# Side-chain edits in a minibinder against the putative lipoprotein VirB7

A site built largely from β-strands and short loops poses an awkward problem for a binder. Glycine and alanine offer little side chain to grip, exposed backbone needs hydrogen-bond partners if it is buried, and nonpolar patches lie close to charges of both signs. The target here, the putative type IV secretion system lipoprotein VirB7 from a Cyclobacteriaceae bacterium, presented such a surface to an 88-residue minibinder. All structures were predicted, and each effect came from comparing computed interfaces rather than from measurement.

Target sequence: MRKIFLFFMATILLAACSSTQKTTTAKKAPTPEGQWEYSITDTPEGNFSGIMTVSKNGENYTASLNANGNDLPFESFNWNEDEKKATGELYYSGTSVQFQAAMNEDQMEGGLAAMGMVFPFKAMRKK

Starting binder sequence: SKVIFEAEGATITIEKWDLGGRYLAPLVLDFDPNSERGRRIAEEALEIVKRLNPWYLGVKDNFISALIEFKSEKARERFVREIEKLVQ

In silico complex, binder last:
């Protein structure tokens, strides 16, 4: 029997951002740095959501998943600028979880892989 | 959508995810390492998946899991049919 990926239960309504903000500065290529409202669906324990925070220190990235004030840091978070893809690893209850997602503007989409299971990951950049 | 292919010693599940105009397919293959047929199916599936340069590939003695991106729906459907042939 496979281990079940366990998150704290949280019921969070994801509100679509309808606000339009004008930005007139010259653009550099966007990075994953910032905060993201994420969801993980179709797990054996249901759906999970919260805030992903991505930080850059020099050339290195750090990140964490937060739900209801509980913080789960990534052991690694790597950004491939050419492919616009993030990869990472985190541990939950001793189980390795592999993270892969592609970024397109304010959206990040991909999957989490653990114990032979793969779950959808979606996120929207928090303003 | 989700398809499941079953054979003696192996079960293969493939889903289709359409994320931001990308054609993704997670694959999960569970197999019995004591089954000759299960091991053969797993070895053949692994060869197919490796050539597709998946976003993720995990290989253990009783399962293979992957997340694969395709350039088109046609390519993704060809992959599903190629995997189906392994269990026939």
């Amino acid at each position: 029997m496979r281990k079940i990926f366990l998150f704290f239960m949280a019921t969070i309504l994801l509100a679509a951002c309808s606000s339009t903000q004008k930005t007139t500065t010259a653009k550099k290529a966007p990075t994953p740095e910032g905060q993201w409202e994420y969801s993980i669906t179709d797990t054996p324990e249901g759906n999970f959501s919260g805030i992903m925070t991505v930080s850059k220190n020099g050339e290195n990235y750090t990140a964490s998943l937060n739900a209801n004030g509980n913080d789960l840091p990534f052991e690694s978070f790597n950004w491939n600028e050419d492919e616009k893809k993030a990869t990472g690893e985190l541990y939950y209850s001793g189980t390795s979880v592999q993270f892969q997602a592609a970024m397109n503007e304010d959206q990040m989409e991909g999957g989490l892989a653990a114990m032979g299971m793969v779950f959808p990951f979606k996120a929207m950049r928090k303003k | 959508s989700k398809v499941i292919f079953e054979a003696e010693g192996a079960t293969i599940t493939i889903e289709k995810w359409d994320l931001g105009g990308r054609y993704l397919a997670p694959l999960v293959l569970d197999f019995d390492p004591n089954s000759e047929r299960g091991r053969r199916i797993a070895e053949e599936a692994l060869e197919i998946v490796k050539r597709l340069n998946p976003w993720y590939l995990g290989v253990k003695d009783n399962f293979i899991s992957a997340l694969i991106e395709f350039k088109s729906e046609k390519a993704r459907e060809r992959f599903v049919r190629e995997i189906e042939k392994l269990v026939q």

A script chose the edits. Each step was made on, and compared with, the best design so far, called the incumbent.

## Step 1: Arginine in place of Phe63

Arginine in place of the binder's Phe63 was predicted to be harmful. The phenylalanine, on strand 5, had rested against the target's loop residues Met115 and Gly116. Arginine kept only Gly116, and the binder's Val28 lost its own contact with that glycine. A flexible, charged chain probably suited this uncharged loop less well than a flat ring did.

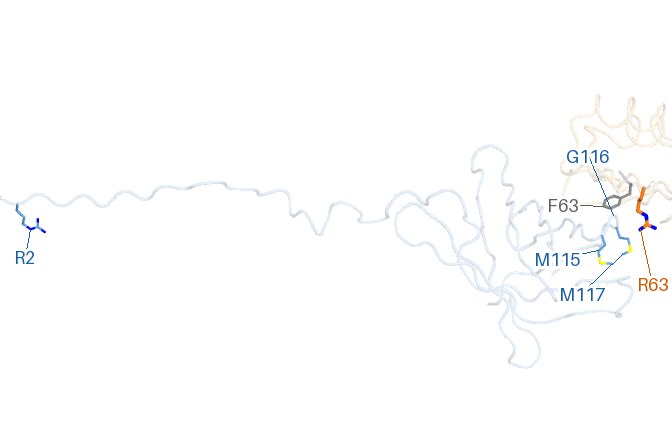
Arginine (orange) in place of binder Phe63 (gray), with target Arg2, Met115, Gly116 and Met117 in blue. Each close-up shows one of several predicted models, with close polar atoms joined by dashes; only those that persist from model to model count as bonds in the text.

## Step 2: Phenylalanine in place of Leu67

With phenylalanine in place of Leu67, the binder was predicted to bind far worse. The strand 5 leucine had only grazed target Gln100 and Gly111, yet the variant could not be placed reliably on the target. The rigid ring may have needed more room than was available, although the contacts did not establish this.

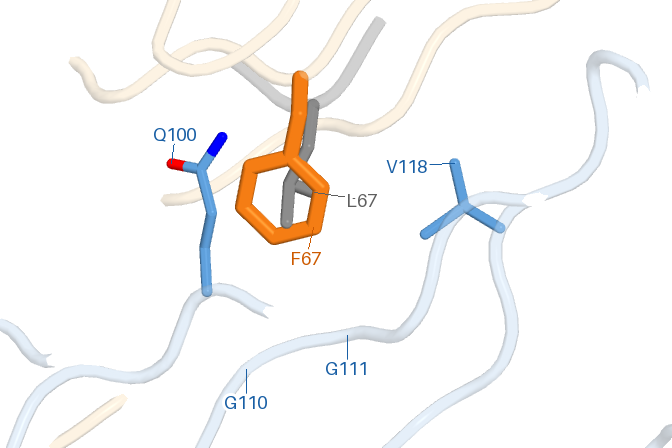
Phenylalanine in place of binder Leu67, with target Gln100, Gly110, Gly111 and Val118.

## Step 3: Phenylalanine in place of Leu19, glutamate in place of Arg22

Phenylalanine in place of Leu19 and glutamate in place of Arg22, both in a binder loop, were together predicted to weaken binding. Phe19 kept the leucine's contacts with target Glu109 and Gly110 and also reached Lys122, while Glu22 only brushed Ala102, against which the arginine had lain. Looser packing or the reversed charge could have outweighed the added contact, but neither edit was tested alone.

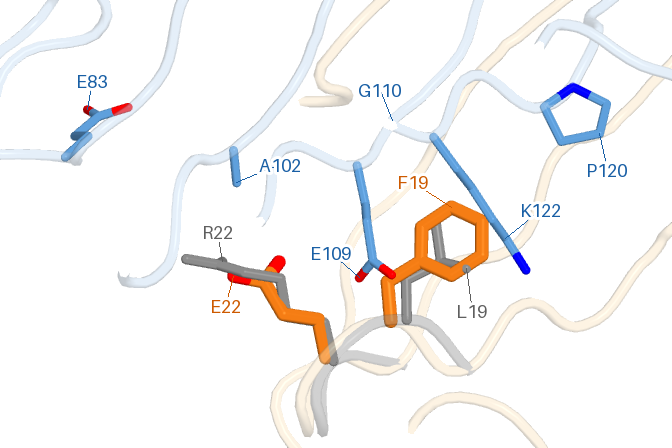
Phenylalanine in place of binder Leu19 and glutamate in place of Arg22, with target Glu83, Ala102, Glu109, Gly110 and Lys122.

## Step 4: Tyrosine in place of Arg22, isoleucine in place of Phe63

Tyrosine in place of Arg22, combined with isoleucine in place of Phe63, made the design less likely to bind, by the model. Tyr22 preserved the contact with target Ala102. Ile63 retained Gly116 but lost Met115, as arginine had. Nonpolar character alone might not have sufficed at position 63, though the tyrosine could have shared the cost.

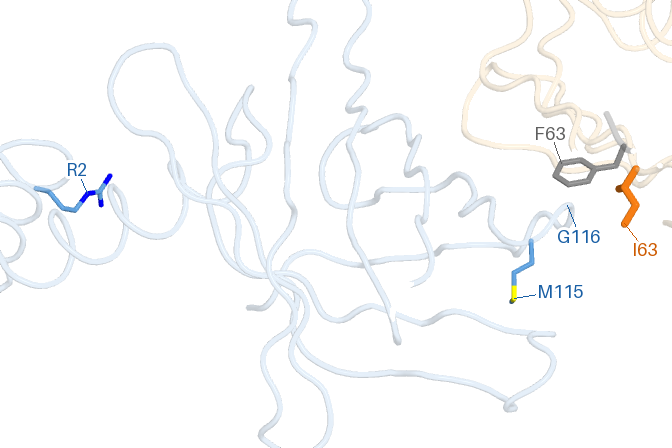
Isoleucine in place of binder Phe63, with target Arg2, Met115 and Gly116.

## Step 5: Serine in place of Trp55, aspartate in place of Tyr56

Serine in place of Trp55 and aspartate in place of Tyr56 were jointly predicted to be very harmful. On binder strand 4, the tryptophan had covered target Lys85, Gln100, Ala101 and Ala102, and the tyrosine had covered Gln98, Gln100 and Ala113. Without them, no dependable complex emerged. Broad rings can lie over alanines and the methylene groups of longer side chains, a role that small polar residues presumably could not fill.

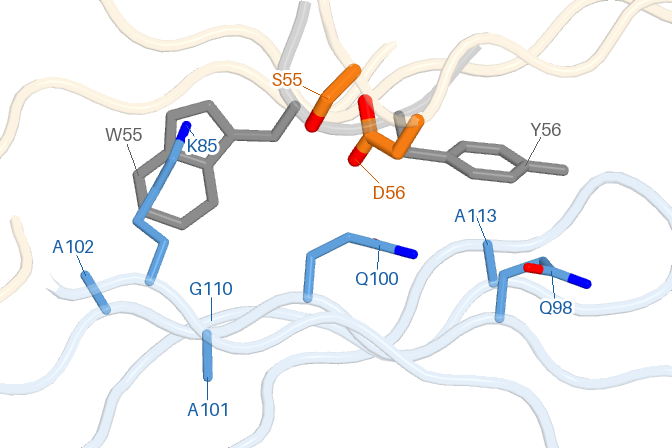
Serine in place of binder Trp55 and aspartate in place of Tyr56, laid onto the earlier design's pose, with target Lys85, Gln98, Gln100, Ala101, Ala102 and Ala113.

## Step 6: Glutamate in place of Leu19 and Leu67

A binder with glutamate in place of both Leu19 and Leu67 was predicted to bind much more weakly, and its position on the target became uncertain. Leu19 had lain against target Glu109 and Gly110, and Leu67 near Gln100 and Gly111. Repulsion from Glu109 and the cost of burying a carboxylate were both plausible causes.

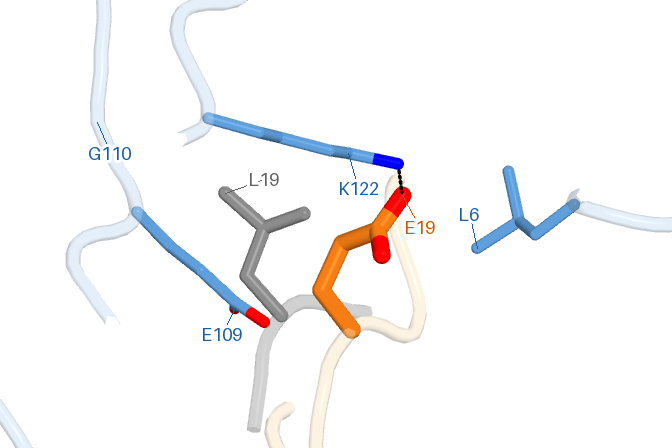
Glutamate in place of binder Leu19, with target Leu6, Glu109, Gly110 and Lys122.

## Step 7: Arginine in place of Val28

Arginine in place of Val28 was predicted to be harmless, with no clear benefit. This strand 3 position traded packing against target Gly116 for a hydrogen bond to its backbone. Binder Ser65 also bonded to that backbone, and Tyr56 gained a contact with target Val118 as Pro26 lost one. The gains and losses apparently balanced, and the edit was not kept.

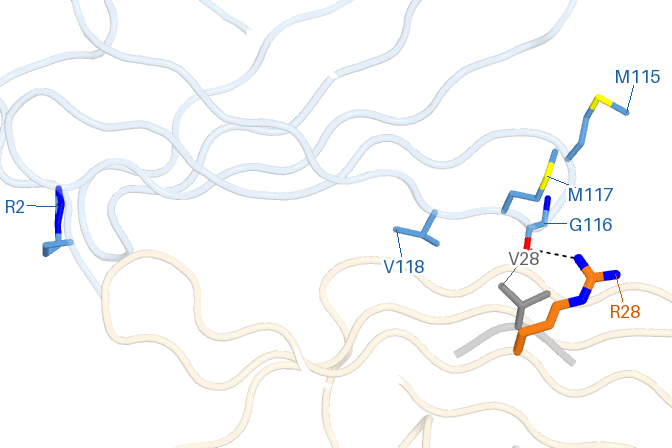
Arginine in place of binder Val28, with target Met115, Gly116, Met117 and Val118.

## Step 8: Valine in place of Ile4

Valine in place of Ile4 left predicted binding essentially unchanged. Neither side chain at this strand 1 position touched the target consistently, so removing a methylene group probably mattered little to the interface. The starting design remained the incumbent.

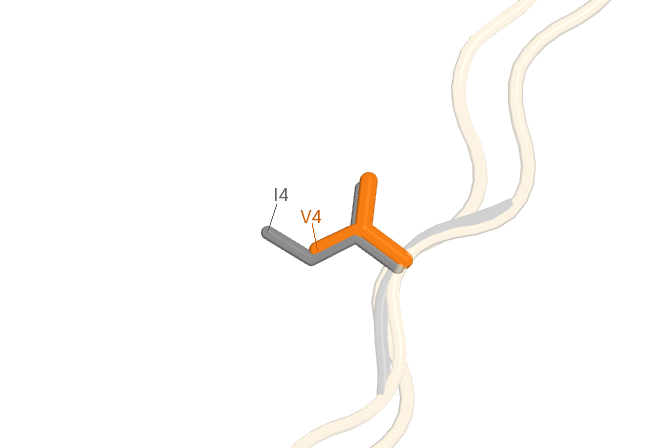
Valine in place of binder Ile4, with no target residue close enough to be drawn.

## Step 9: Lysine in place of Trp55

Lysine in place of Trp55 made the binder much less likely to bind, by the model, and no trustworthy binding arrangement was found. This edit isolated the tryptophan's importance. Lysine was long but lacked the broad face that had covered target Gln100 through Ala102, and its charge may also have been unwelcome beside target Lys85.

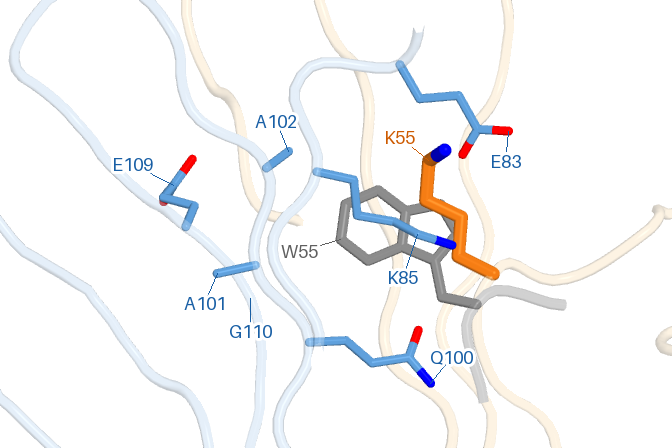
Lysine in place of binder Trp55, with target Lys85, Gln100, Ala101 and Ala102.

## Step 10: Tyrosine in place of Ala66

Tyrosine in place of Ala66 was predicted to be strongly harmful. Both side chains at this strand 5 position made only glancing contact with target Val118, but the binder shifted. Its Trp17 left target Val118 and Phe119 for Glu109 and Gly110, its Gly20 lost a backbone hydrogen bond to Glu109, and its Glu15 approached the like-charged target Asp42. The extra bulk seemed to displace the binder without adding useful packing.

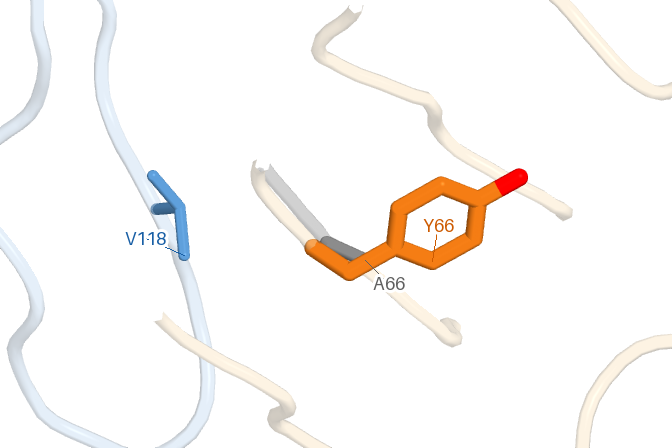
Tyrosine in place of binder Ala66, with the old binder laid onto the new pose and target Val118 shown.

## Step 11: Isoleucine in place of Leu19, glutamate in place of Tyr56

Isoleucine in place of Leu19 and glutamate in place of Tyr56 gave a design predicted to bind far worse. No reliable complex remained to inspect. Replacing the ring over target Gln98, Gln100 and Ala113 with a charge was the more drastic chemical change, but isoleucine's different branching beside Glu109 and Gly110 could also have contributed.

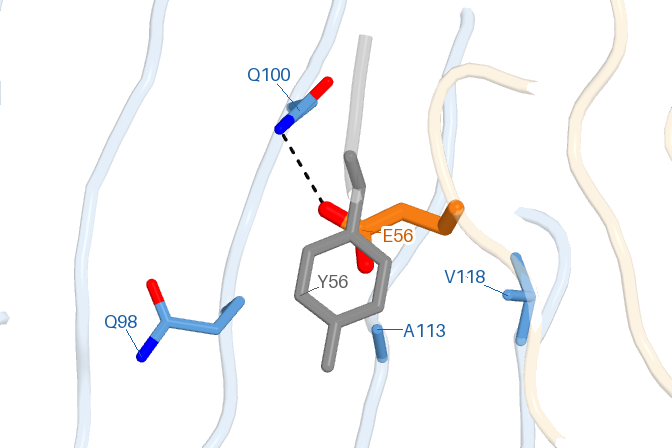
Glutamate in place of binder Tyr56, with target Gln98, Gln100, Ala113 and Val118.

## Step 12: Glutamate in place of Leu19, lysine in place of Phe63

Glutamate in place of Leu19, paired with lysine in place of Phe63, was predicted to be harmful. Glu19 formed a salt bridge with target Lys122 but sat near the like-charged Glu109. Lys63 lost target Met115, and binder Val28 lost Gly116, echoing step 1. Because this variant still adopted a defined position, Glu19 alone was unlikely to explain the larger loss in step 6.

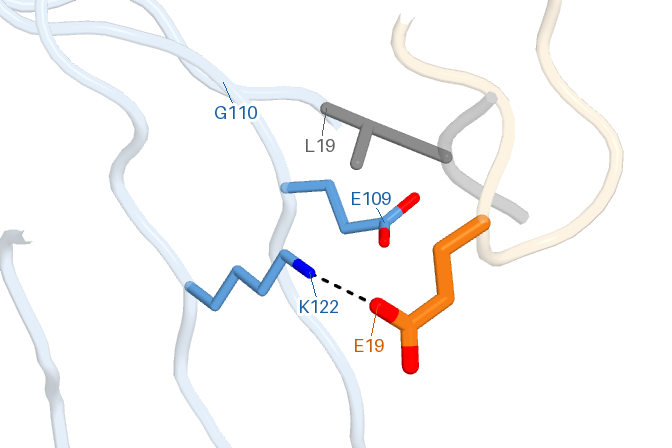
Glutamate in place of binder Leu19, with target Glu109, Gly110 and Lys122.

## Step 13: Serine in place of Tyr56

With serine in place of Tyr56, the binder was predicted to bind much more weakly. Its placement was uncertain, as with the earlier variants at this position. Serine kept a hydroxyl group and added no charge, which suggested that the ring's reach across target Gln98, Gln100 and Ala113 was what mattered.

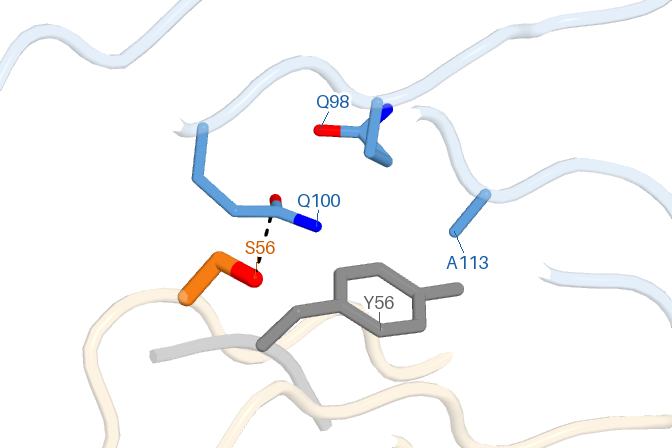
Serine in place of binder Tyr56, with target Gln98, Gln100 and Ala113.

## Step 14: Tryptophan in place of Phe63, glycine in place of Ser65

Tryptophan in place of Phe63 and glycine in place of Ser65 together lowered the modelled likelihood of binding. Trp63 retained target Met115 and Gly116, whereas Gly65 gave up the serine's contact with Gly116. Glycine might have loosened strand 5, or the larger ring might have fitted less well. Keeping the Met115 contact was evidently no guarantee.

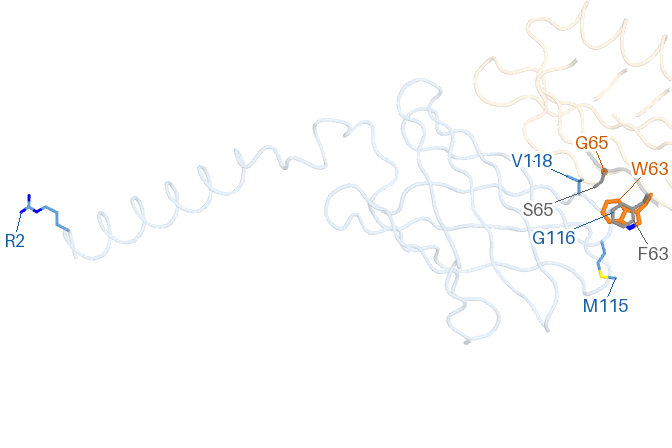
Tryptophan in place of binder Phe63 and glycine in place of Ser65, with target Met115, Gly116 and Val118.

## Step 15: Proline in place of Trp17, arginine in place of Val28

With proline in place of Trp17 and arginine in place of Val28, the design was predicted to bind much more tightly, and it became the incumbent. The loop tryptophan had lain against target Val118, Phe119 and Pro120. After the edits the binder shifted, with Pro17 just reaching Glu109 and Arg28 just reaching Met117. Binder Asp18 took over from Gly20 in making a backbone hydrogen bond to Glu109.

The contacts did not fully explain the gain: binder Pro26 lost target Val118, Tyr56 lost Gln98, and Glu15 and Asp18 neared the like charges of target Asp42 and Glu109, respectively. Since Arg28 alone had been neutral, the proline was probably decisive, by itself or with the arginine. Removing bulk and stiffening the loop may have let the binder settle more favorably.

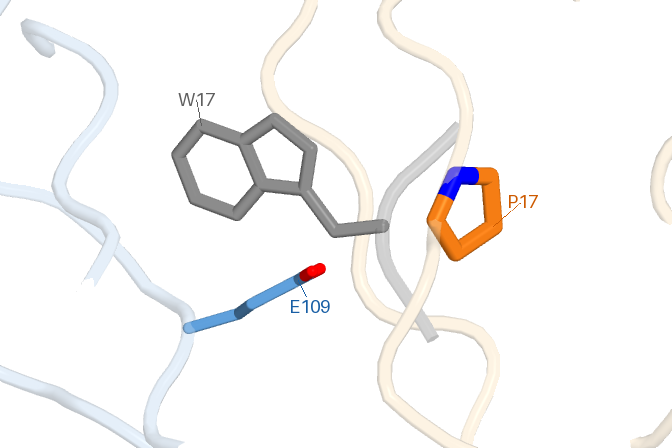
Proline in place of binder Trp17, with the old binder laid onto the new pose and target Glu109 shown.

## Step 16: Leucine in place of Arg76

Leucine in place of Arg76 was predicted to be helpful and was carried forward with Pro17 and Arg28. Neither residue at this helix 2 position made lasting contact with the target. Elsewhere, binder Lys2 gained a salt bridge with target Asp42 and binder Glu15 gained one with target Lys122, while Leu19 lost contact with Met103. The effect was presumably indirect, perhaps through a small adjustment of the binder's fold.

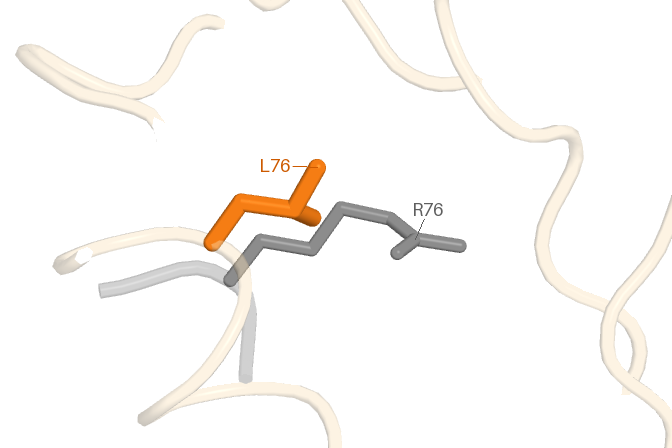
Leucine in place of binder Arg76, with no target residue close enough to be drawn.

## Step 17: Aspartate in place of Ser65

Aspartate in place of Ser65 was predicted to be neutral and was not kept. Like the incumbent's serine, it lay against target Met117 and hydrogen-bonded to the Val118 backbone, and it added packing against Val118. Binder Arg28 gained hydrogen bonds to the backbone of target Asp42 and Val118, while Glu15 lost contact with Pro120. Either small polar residue appeared able to serve here.

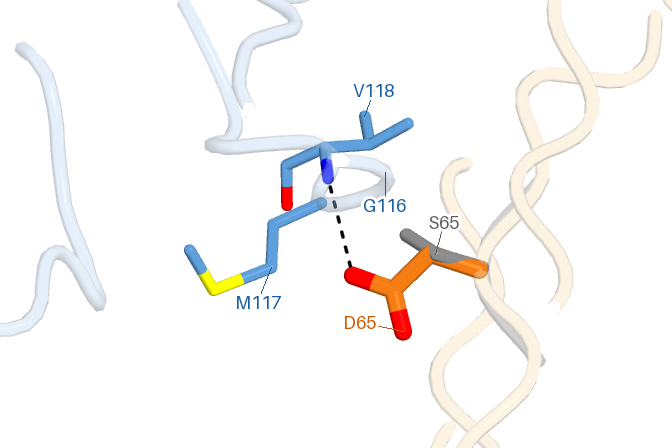
Aspartate in place of binder Ser65, with target Gly116, Met117 and Val118.

## The final design

The best design came from step 16 and carried proline in place of Trp17, arginine in place of Val28 and leucine in place of Arg76. It was predicted to bind far better than the starting binder, with a confidently modelled interface.

Final binder sequence: SKVIFEAEGATITIEKPDLGGRYLAPLRLDFDPNSERGRRIAEEALEIVKRLNPWYLGVKDNFISALIEFKSEKALERFVREIEKLVQ

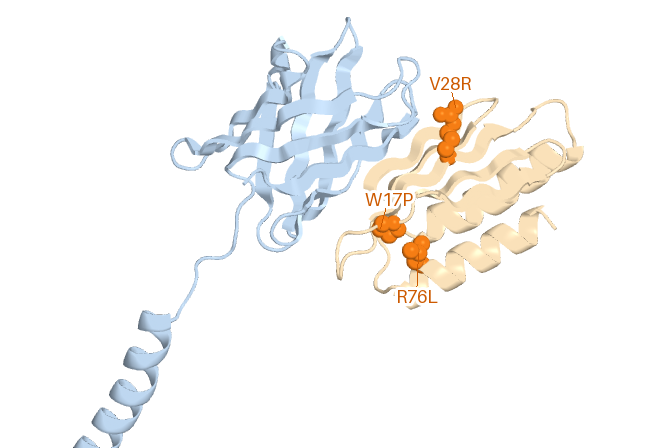
The final complex, with the target in pale blue, the binder in pale orange and the side chains that differ from the start as orange spheres.

## What the target wants from a binder

The predictions favored broad aromatic side chains at binder positions 55 and 56, each of which proved important when edited alone. In the final complex, Trp55 covered target Lys85 and Gln100 through Ala102, and Tyr56 covered Ala113, Gly116 and Val118. Phenylalanine was preferred at position 63, beside target Gly116 and Met117. Position 65 accepted serine or aspartate, either of which could bond to the Val118 backbone.

In the binder's loop, the predictions favored proline at 17, tested only alongside Arg28. Asp18, Leu19 and Gly20 made backbone hydrogen bonds along the target stretch from Asn104 to Glu109, and Arg22 bonded to the backbone of Glu83 and Lys84. Leucine at 19 and arginine at 22 were the safest choices, although their replacements were never isolated. Leucine at 76 was favored, and it came with salt bridges from binder Lys2 and Glu15 to target Asp42 and Lys122.

The predictions argued against small or charged residues at 55 and 56, a positive charge at 63, and aromatic bulk at 66 or 67, where even lightly engaged residues proved sensitive to enlargement.